# Reading a Nanobody Interface on Acyl Carrier Protein

One serine stands out on an acyl carrier protein: flanked by an aspartate and a leucine, it normally carries the phosphopantetheine arm. The site examined here surrounded that serine in the protein from Mycoplasmopsis pullorum, and the binder was a 125-residue nanobody.

Target: MNIKNEVLTKLQKISKKTVHENDQLKELNLDSLDIAELIVDIEQKYNVRVSDDELNQLKLVSDVVDLFEKLVSKK

Starting nanobody: QVQLVESGGGSVQAGGSLRLSCAASGKDISIFNSGWFRQAPGKEREGVAALSSRSGSTYYADSVKGRFTVSLDNAKNTVYLQMNSLKPEDTALYYCAAWFLGSDNVFDLDSIDYWGQGTQVTVSA

Computed backbone of the complex, before any changes:
């Protein structure tokens, strides 16, 4: 399973534009609820849990990809 | 879309108590971090109390520690602020807030995703 493609695909669907790994999450003009649902959907699919500290450090699209790749690989 | 509606504000004498309520609609507020901010006339909005949804931890401004308690009732989708031992310095417009992506500063205004309309608290000497 390719976490990177899944994150990028979900973000592009929500934002309705091309998304790159080095884009800032704040600059994608996403509703915070859309981001929340994306994170929760991935957590449920892979049965992993993102902590508050981990959420607070997410700034770039790549941060989300890297975090979930790490969480899923350690599960 | 999340909507936040505060209630419970009013006037009280110093030493009194008030309980503010923040009814959330649209989605479960428990998905978000939530909390309370306040703004006195001529001053900047400041953090008062916050509740982390994922850890359950609570955070308070030094000026209100021991006097205020933030809590969440999931069944009612409502965040509360219990204010005891009120002081004239607590007089302000109190805002409910919710956010998903935070920062190292739990009271970072730039991180707030949703604001309520505010409810006035006035504490007389």
């Amino acid at each position: 399973m390719n976490i990177k493609n899944e994150v990028l695909t979900k973000l592009q669907k929500i934002s309705k534009k091309t998304v790159h790994e080095n884009d800032q999450l704040k600059e994608l003009n996403l509703d915070s609820l859309d981001i929340a649902e994306l994170i929760v959907d991935i957590e449920q699919k892979y049965n992993v849990r993102v902590s508050d500290d981990e959420l607070n450090q997410l700034k770039l699209v790549s941060d989300v990809v890297d975090l979930f790749e790490k969480l899923v690989s350690k599960k | 879309q999340v909507q936040l509606v505060e209630s419970g504000g009013g006037s009280v004498q110093a030493g009194g108590s008030l309980r503010l309520s923040c009814a959330a609609s649209g989605k479960d507020i428990s998905i978000f971090n939530s909390g309370w901010f306040r703004q006195a006339p001529g001053k900047e909005r400041e953090g008062v109390a916050a509740l982390s949804s994922r850890s359950g931890s609570t955070y308070y401004a030094d000026s209100v520690k021991g006097r205020f308690t933030v809590s969440l009732d999931n069944a009612k989708n409502t965040v509360y602020l219990q204010m005891n031992s009120l002081k004239p310095e607590d007089t302000a417009l109190y805002y409910c807030a919710a956010w998903f992506l935070g920062s190292d500063n739990v009271f970072d205004l730039d991180s707030i995703d949703y604001w309520g309309q505010g409810t006035q608290v006035t504490v007389s000497a």

All structures and outcomes came from computational prediction, and none was tested experimentally. Numbering runs sequentially along each chain, without an antibody scheme, and residues belong to the binder unless assigned to the target.

The serine, target S32, lay beside the nonpolar target residues L33, I35, A36, I39 and L55, with acidic side chains nearby. Each variant was built on and compared with the reference, the best design up to that point.

## 1. R54G

As long as it carried R54G, the binder was predicted to underperform the reference by a wide margin. In CDR2, R54 had formed a salt bridge with target E43, hydrogen-bonded to the backbone of target V50 and rested against target D52 and L55, despite the like charge of target R49 nearby. Glycine has no side chain to do this work, and no reliable pose emerged.

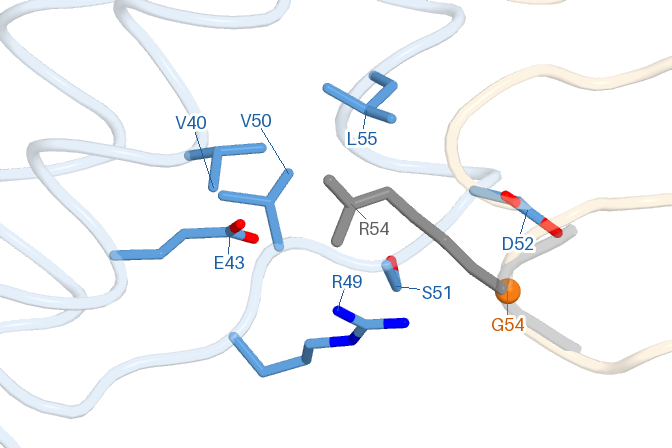
R54G laid onto the earlier pose near target E43, V50 and D52, with the old side chain gray, the new one orange and target residues blue. Here and below, any dashes link polar atoms that lie close in one sampled model; only those that persist from model to model count as bonds in the text.

## 2. F100E/L101F/Y114F

The F100E/L101F/Y114F variant was thought to leave the binder far less able to bind, and its position was uncertain. In CDR3, F100 had covered target I35, A36, I39 and L55, L101 had met target I35, and Y114 had hydrogen-bonded to target D31. A carboxylate on that nonpolar patch was a plausible cause, though no substitution was isolated.

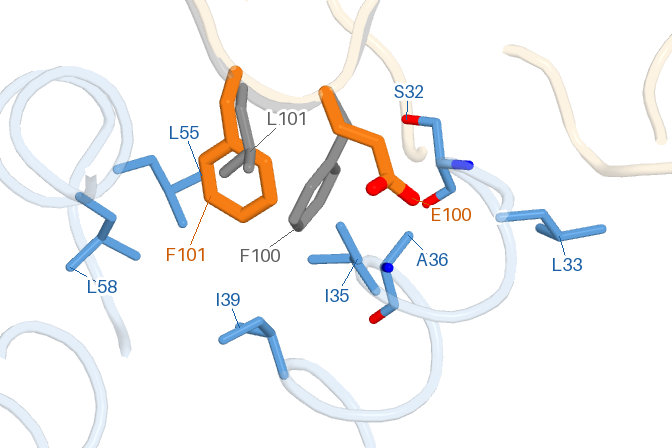
F100E and L101F laid onto the earlier pose near target I35, A36, I39 and L55.

## 3. R54E/S103R/Y114W

Here is what R54E/S103R/Y114W did: it sharply lowered predicted affinity, leaving no dependable pose. Glutamate reversed the charge facing target E43, tryptophan lacked the hydroxyl Y114 could offer target D31, and arginine replaced a CDR3 serine that had grazed target N56. Losing R54 might have sufficed, as in variant 1.

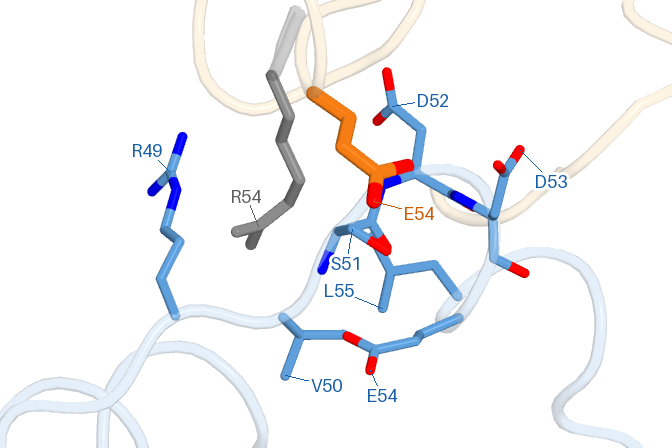
R54E laid onto the earlier pose near target R49, V50 and D52.

## 4. G102L

In the G102L variant, the modelled bond with the target was stronger than in the reference. This CDR3 position kept its backbone hydrogen bond to target N56, while leucine added contact with target D52. The extra packing apparently outweighed the loss of hydrogen bonds from S55 and Y114 and of L101's contact with target I35. G102L was carried forward.

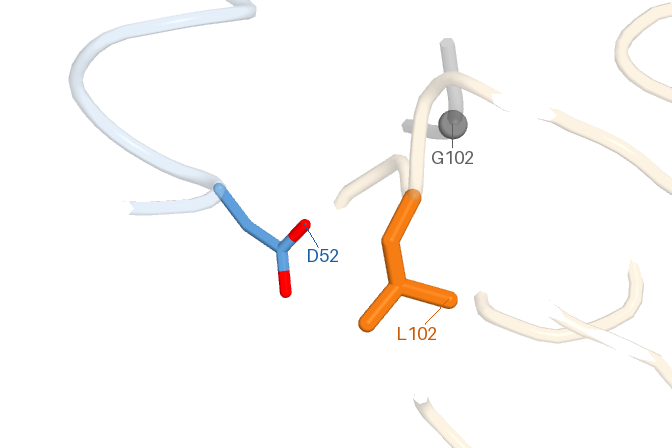
G102L beside target D52, with the old binder laid onto the new pose.

## 5. S52K

With S52K included, the binder was expected to trail the reference. In CDR2, S52 had hydrogen-bonded to target D52, which the longer lysine only brushed, and F32 lost contact with target L33. An opposite charge was apparently not enough here.

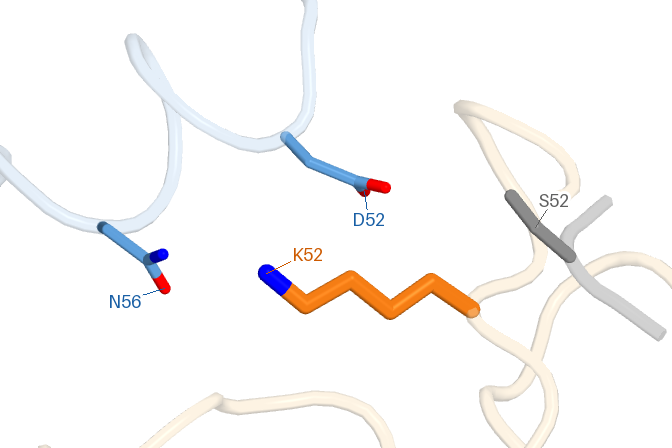
S52K near target D52 and N56.

## 6. I31L

The I31L variant was predicted to leave the binder less able to bind. Both isomers lay against target V40 from CDR1, so the contacts did not explain the decline.

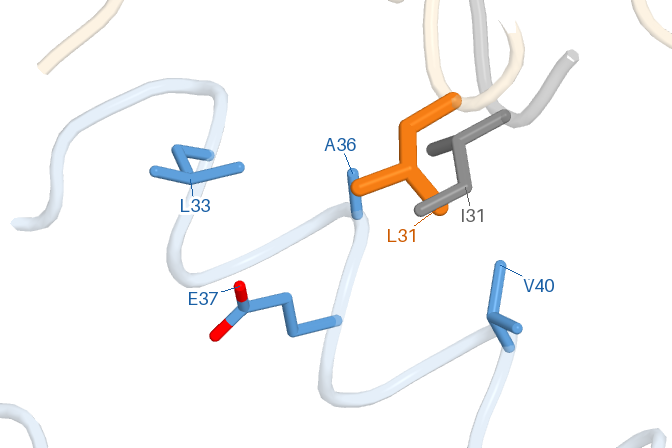
I31L near target A36 and V40.

## 7. L101R

L101R kept computed affinity about the same. Leucine had leaned on target L55, whereas arginine skimmed target I35, L55 and N56. Close packing here seemed dispensable, and the reference stayed.

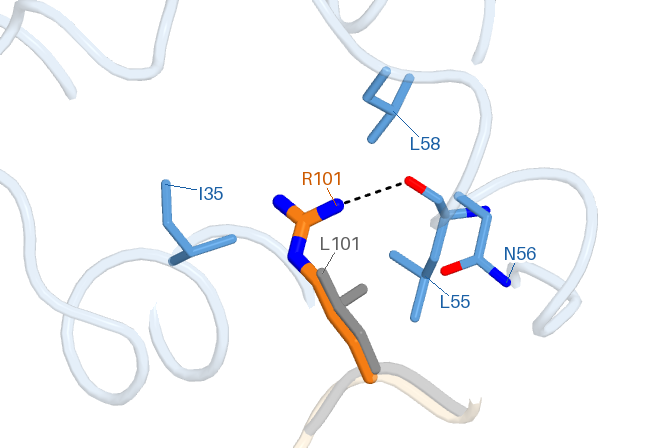
L101R near target I35, L55 and N56.

## 8. I31Y/L102E/D113E

In the I31Y/L102E/D113E variant, the predicted bond was much weaker than in the reference, and no trustworthy pose was found. I31 had touched target V40, L102 had met target D52, and D113 in CDR3 had hydrogen-bonded to target S32. Repulsion between E102 and target D52 was one possible cause, but the bulkier Y31 or longer E113 could have contributed.

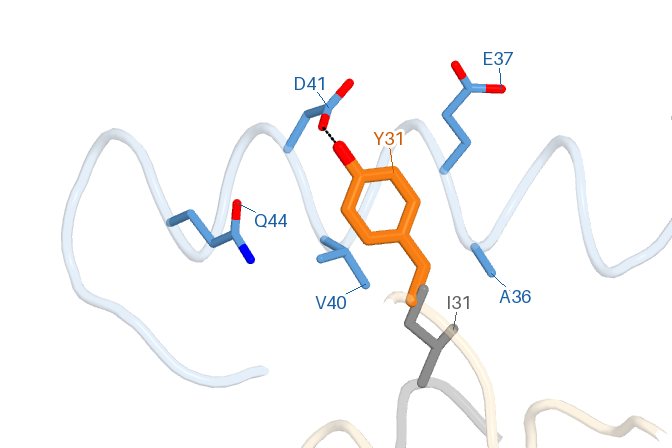
I31Y near target A36, E37 and V40.

## 9. F100L

As long as F100L was included, the binder was expected to track the reference closely. Leucine retained target I35, A36 and L55 but lost target I39, while I31 gained target A36 and F32 gained target S32 and A36. Nonpolar character seemed to matter more than the ring. The reference kept F100.

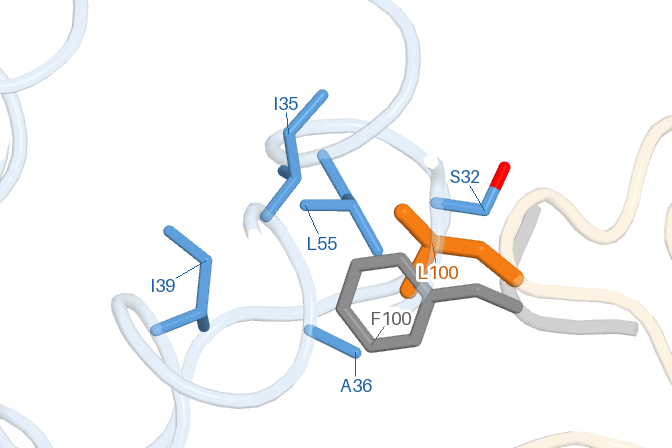
F100L near target I35, A36, I39 and L55.

## 10. K27G

The K27G variant was thought to leave the binder better able to bind. In CDR1, K27 had lain against target L33 and formed a salt bridge with target E37; glycine kept only a faint touch on target L33. However, V2 now reached target L33, I31 reached target A36 and F32 reached target S32. Removing the lysine may have let these neighbours settle closer. K27G was carried forward.

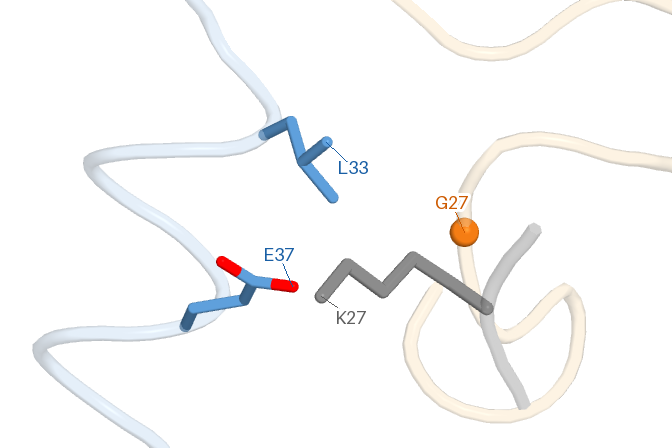
K27G near target L33 and E37.

## 11. S52K

Here is what S52K did on the updated reference: it greatly lowered predicted affinity. Serine had only grazed target D52, and lysine formed a salt bridge with it. That seemingly favorable contact did not explain the outcome.

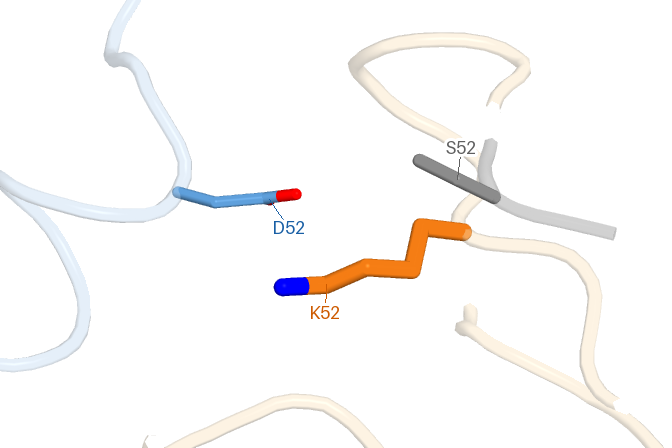
S52K beside target D52.

## 12. I31L/S52K/L102G

In the I31L/S52K/L102G variant, the modelled bond was stronger than in the reference. L31 kept target A36 but lost target V40. K52 lay against target D52, which position 102 gave up while retaining its backbone bond to target N56. Elsewhere, Q1 reached target D31, S55 again hydrogen-bonded to target D52, L101 regained target I35, and F32 lost target A36.

I31L and S52K had each done worse alone. Perhaps K52 and L102 had competed for room around target D52, although no substitution could be credited separately. All three were carried forward.

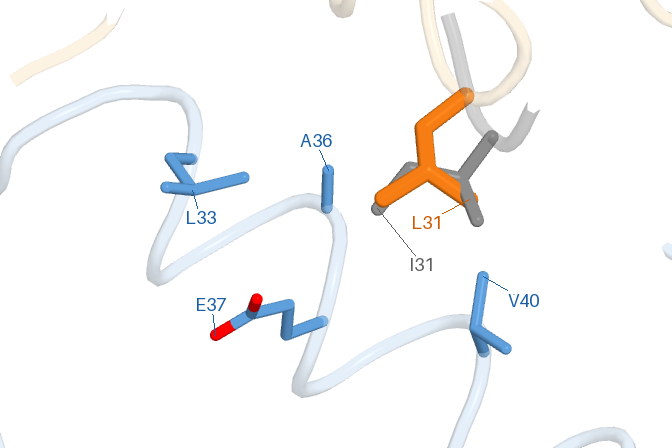
I31L near target A36 and V40.

## 13. G27S/F32G/D104K

With G27S/F32G/D104K included, the binder was predicted to fall far below the reference. S27 made closer contact with target L33, and K104 in CDR3, like the aspartate, only brushed target N56. G32 had no lasting contact where phenylalanine had covered target S32 and L33, and Q1 and V2 also disengaged. Losing the ring was a likely but unisolated cause.

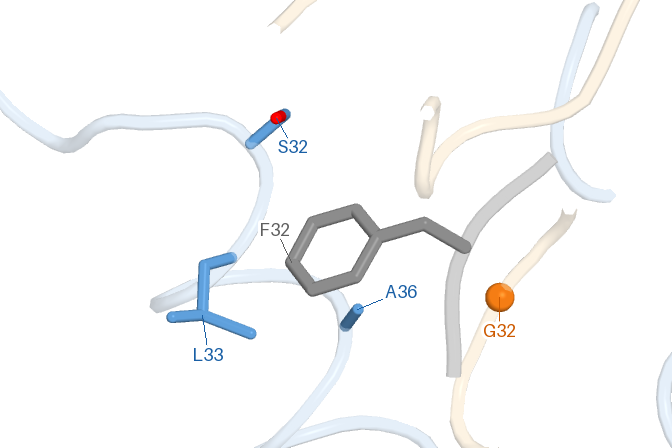
F32G near target S32, L33 and A36.

## 14. D113H

The D113H variant was expected to leave the binder less able to bind. Histidine still touched target S32 but lacked aspartate's hydrogen bond to it, suggesting that this hydroxyl preferred a compact acceptor. F32 gained target A36, while Q1 lost target D31.

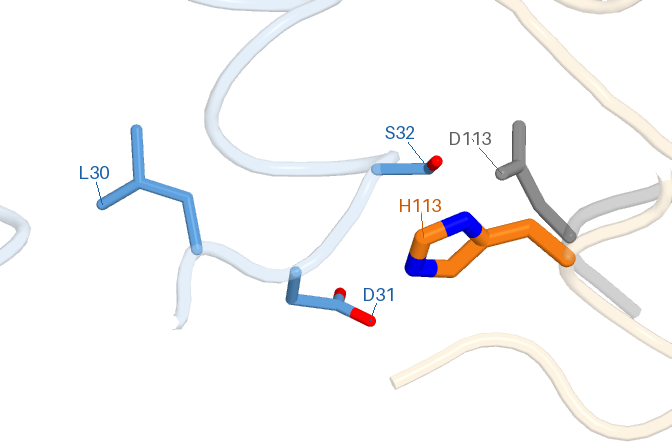
D113H near target D31 and S32.

## 15. S55K

S55K left computed affinity essentially unchanged. In CDR2, lysine traded serine's hydrogen bond to target D52 for packing there and a salt bridge with target D53, and K52 also paired with target D52. Q1 lost target D31 and L101 lost target L58, perhaps offsetting those gains. The reference stayed.

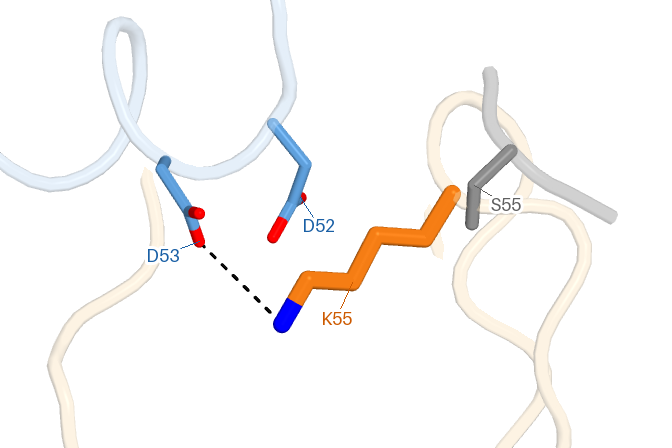
S55K near target D52 and D53.

## 16. G102N/S103Q/D104S

In the G102N/S103Q/D104S variant, the predicted bond was weaker than in the reference. N102 lost glycine's backbone hydrogen bond to target N56, Q103 kept its own and added packing against target D52 and N56, and position 104 remained peripheral. K52 and S55 lost their contacts with target D52, so Q103 may have displaced them, though its effect was not isolated.

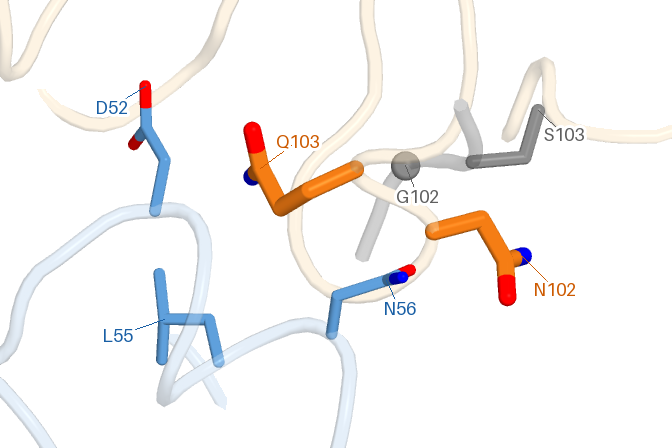
S103Q and G102N near target D52 and N56, with the old binder laid onto the new pose.

## 17. F32Y

As long as it carried F32Y, the binder was expected to underperform the reference severely. Tyrosine stayed against target L33 and hydrogen-bonded to its backbone, but lost target S32. G102 gained a backbone bond to target K59, while Q1 and V2 lost target D31 and L33, respectively. Accommodating the hydroxyl may have shifted the binder.

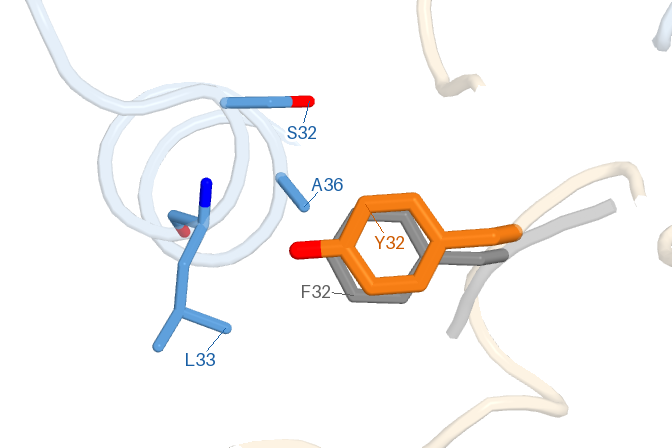
F32Y near target S32, L33 and A36.

## What this target wants

The best design was variant 12, which differed from the start by K27G/I31L/S52K. It had a confidently modelled interface and was predicted to bind far better.

Final nanobody: QVQLVESGGGSVQAGGSLRLSCAASGGDISLFNSGWFRQAPGKEREGVAALKSRSGSTYYADSVKGRFTVSLDNAKNTVYLQMNSLKPEDTALYYCAAWFLGSDNVFDLDSIDYWGQGTQVTVSA

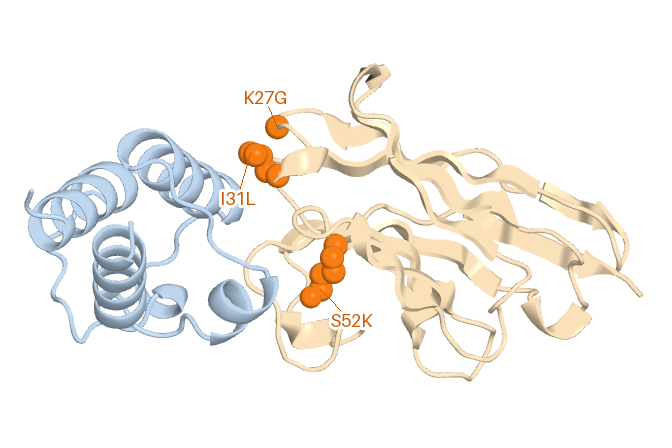
The final complex, with the target pale blue, the binder pale orange and side chains differing from the start as orange spheres.

The predictions favored arginine at 54, facing target E43 and V50, and a nonpolar side chain at 100, either phenylalanine or leucine, over target I35, A36 and L55. Around target S32 and L33, they favored phenylalanine at 32, aspartate at 113 and glycine over lysine at 27. Y114 and the backbone at 102 and 103 added hydrogen bonds to target D31 and N56, respectively, while positions 55 and 101 tolerated long basic side chains.

The predictions argued against removing R54, adding a hydroxyl to F32 and, less certainly, placing glutamate at 100 or 102. Near target D52, they favored a large side chain at either 52 or 102, but not both. Extra salt bridges alone were no guide to better predicted binding.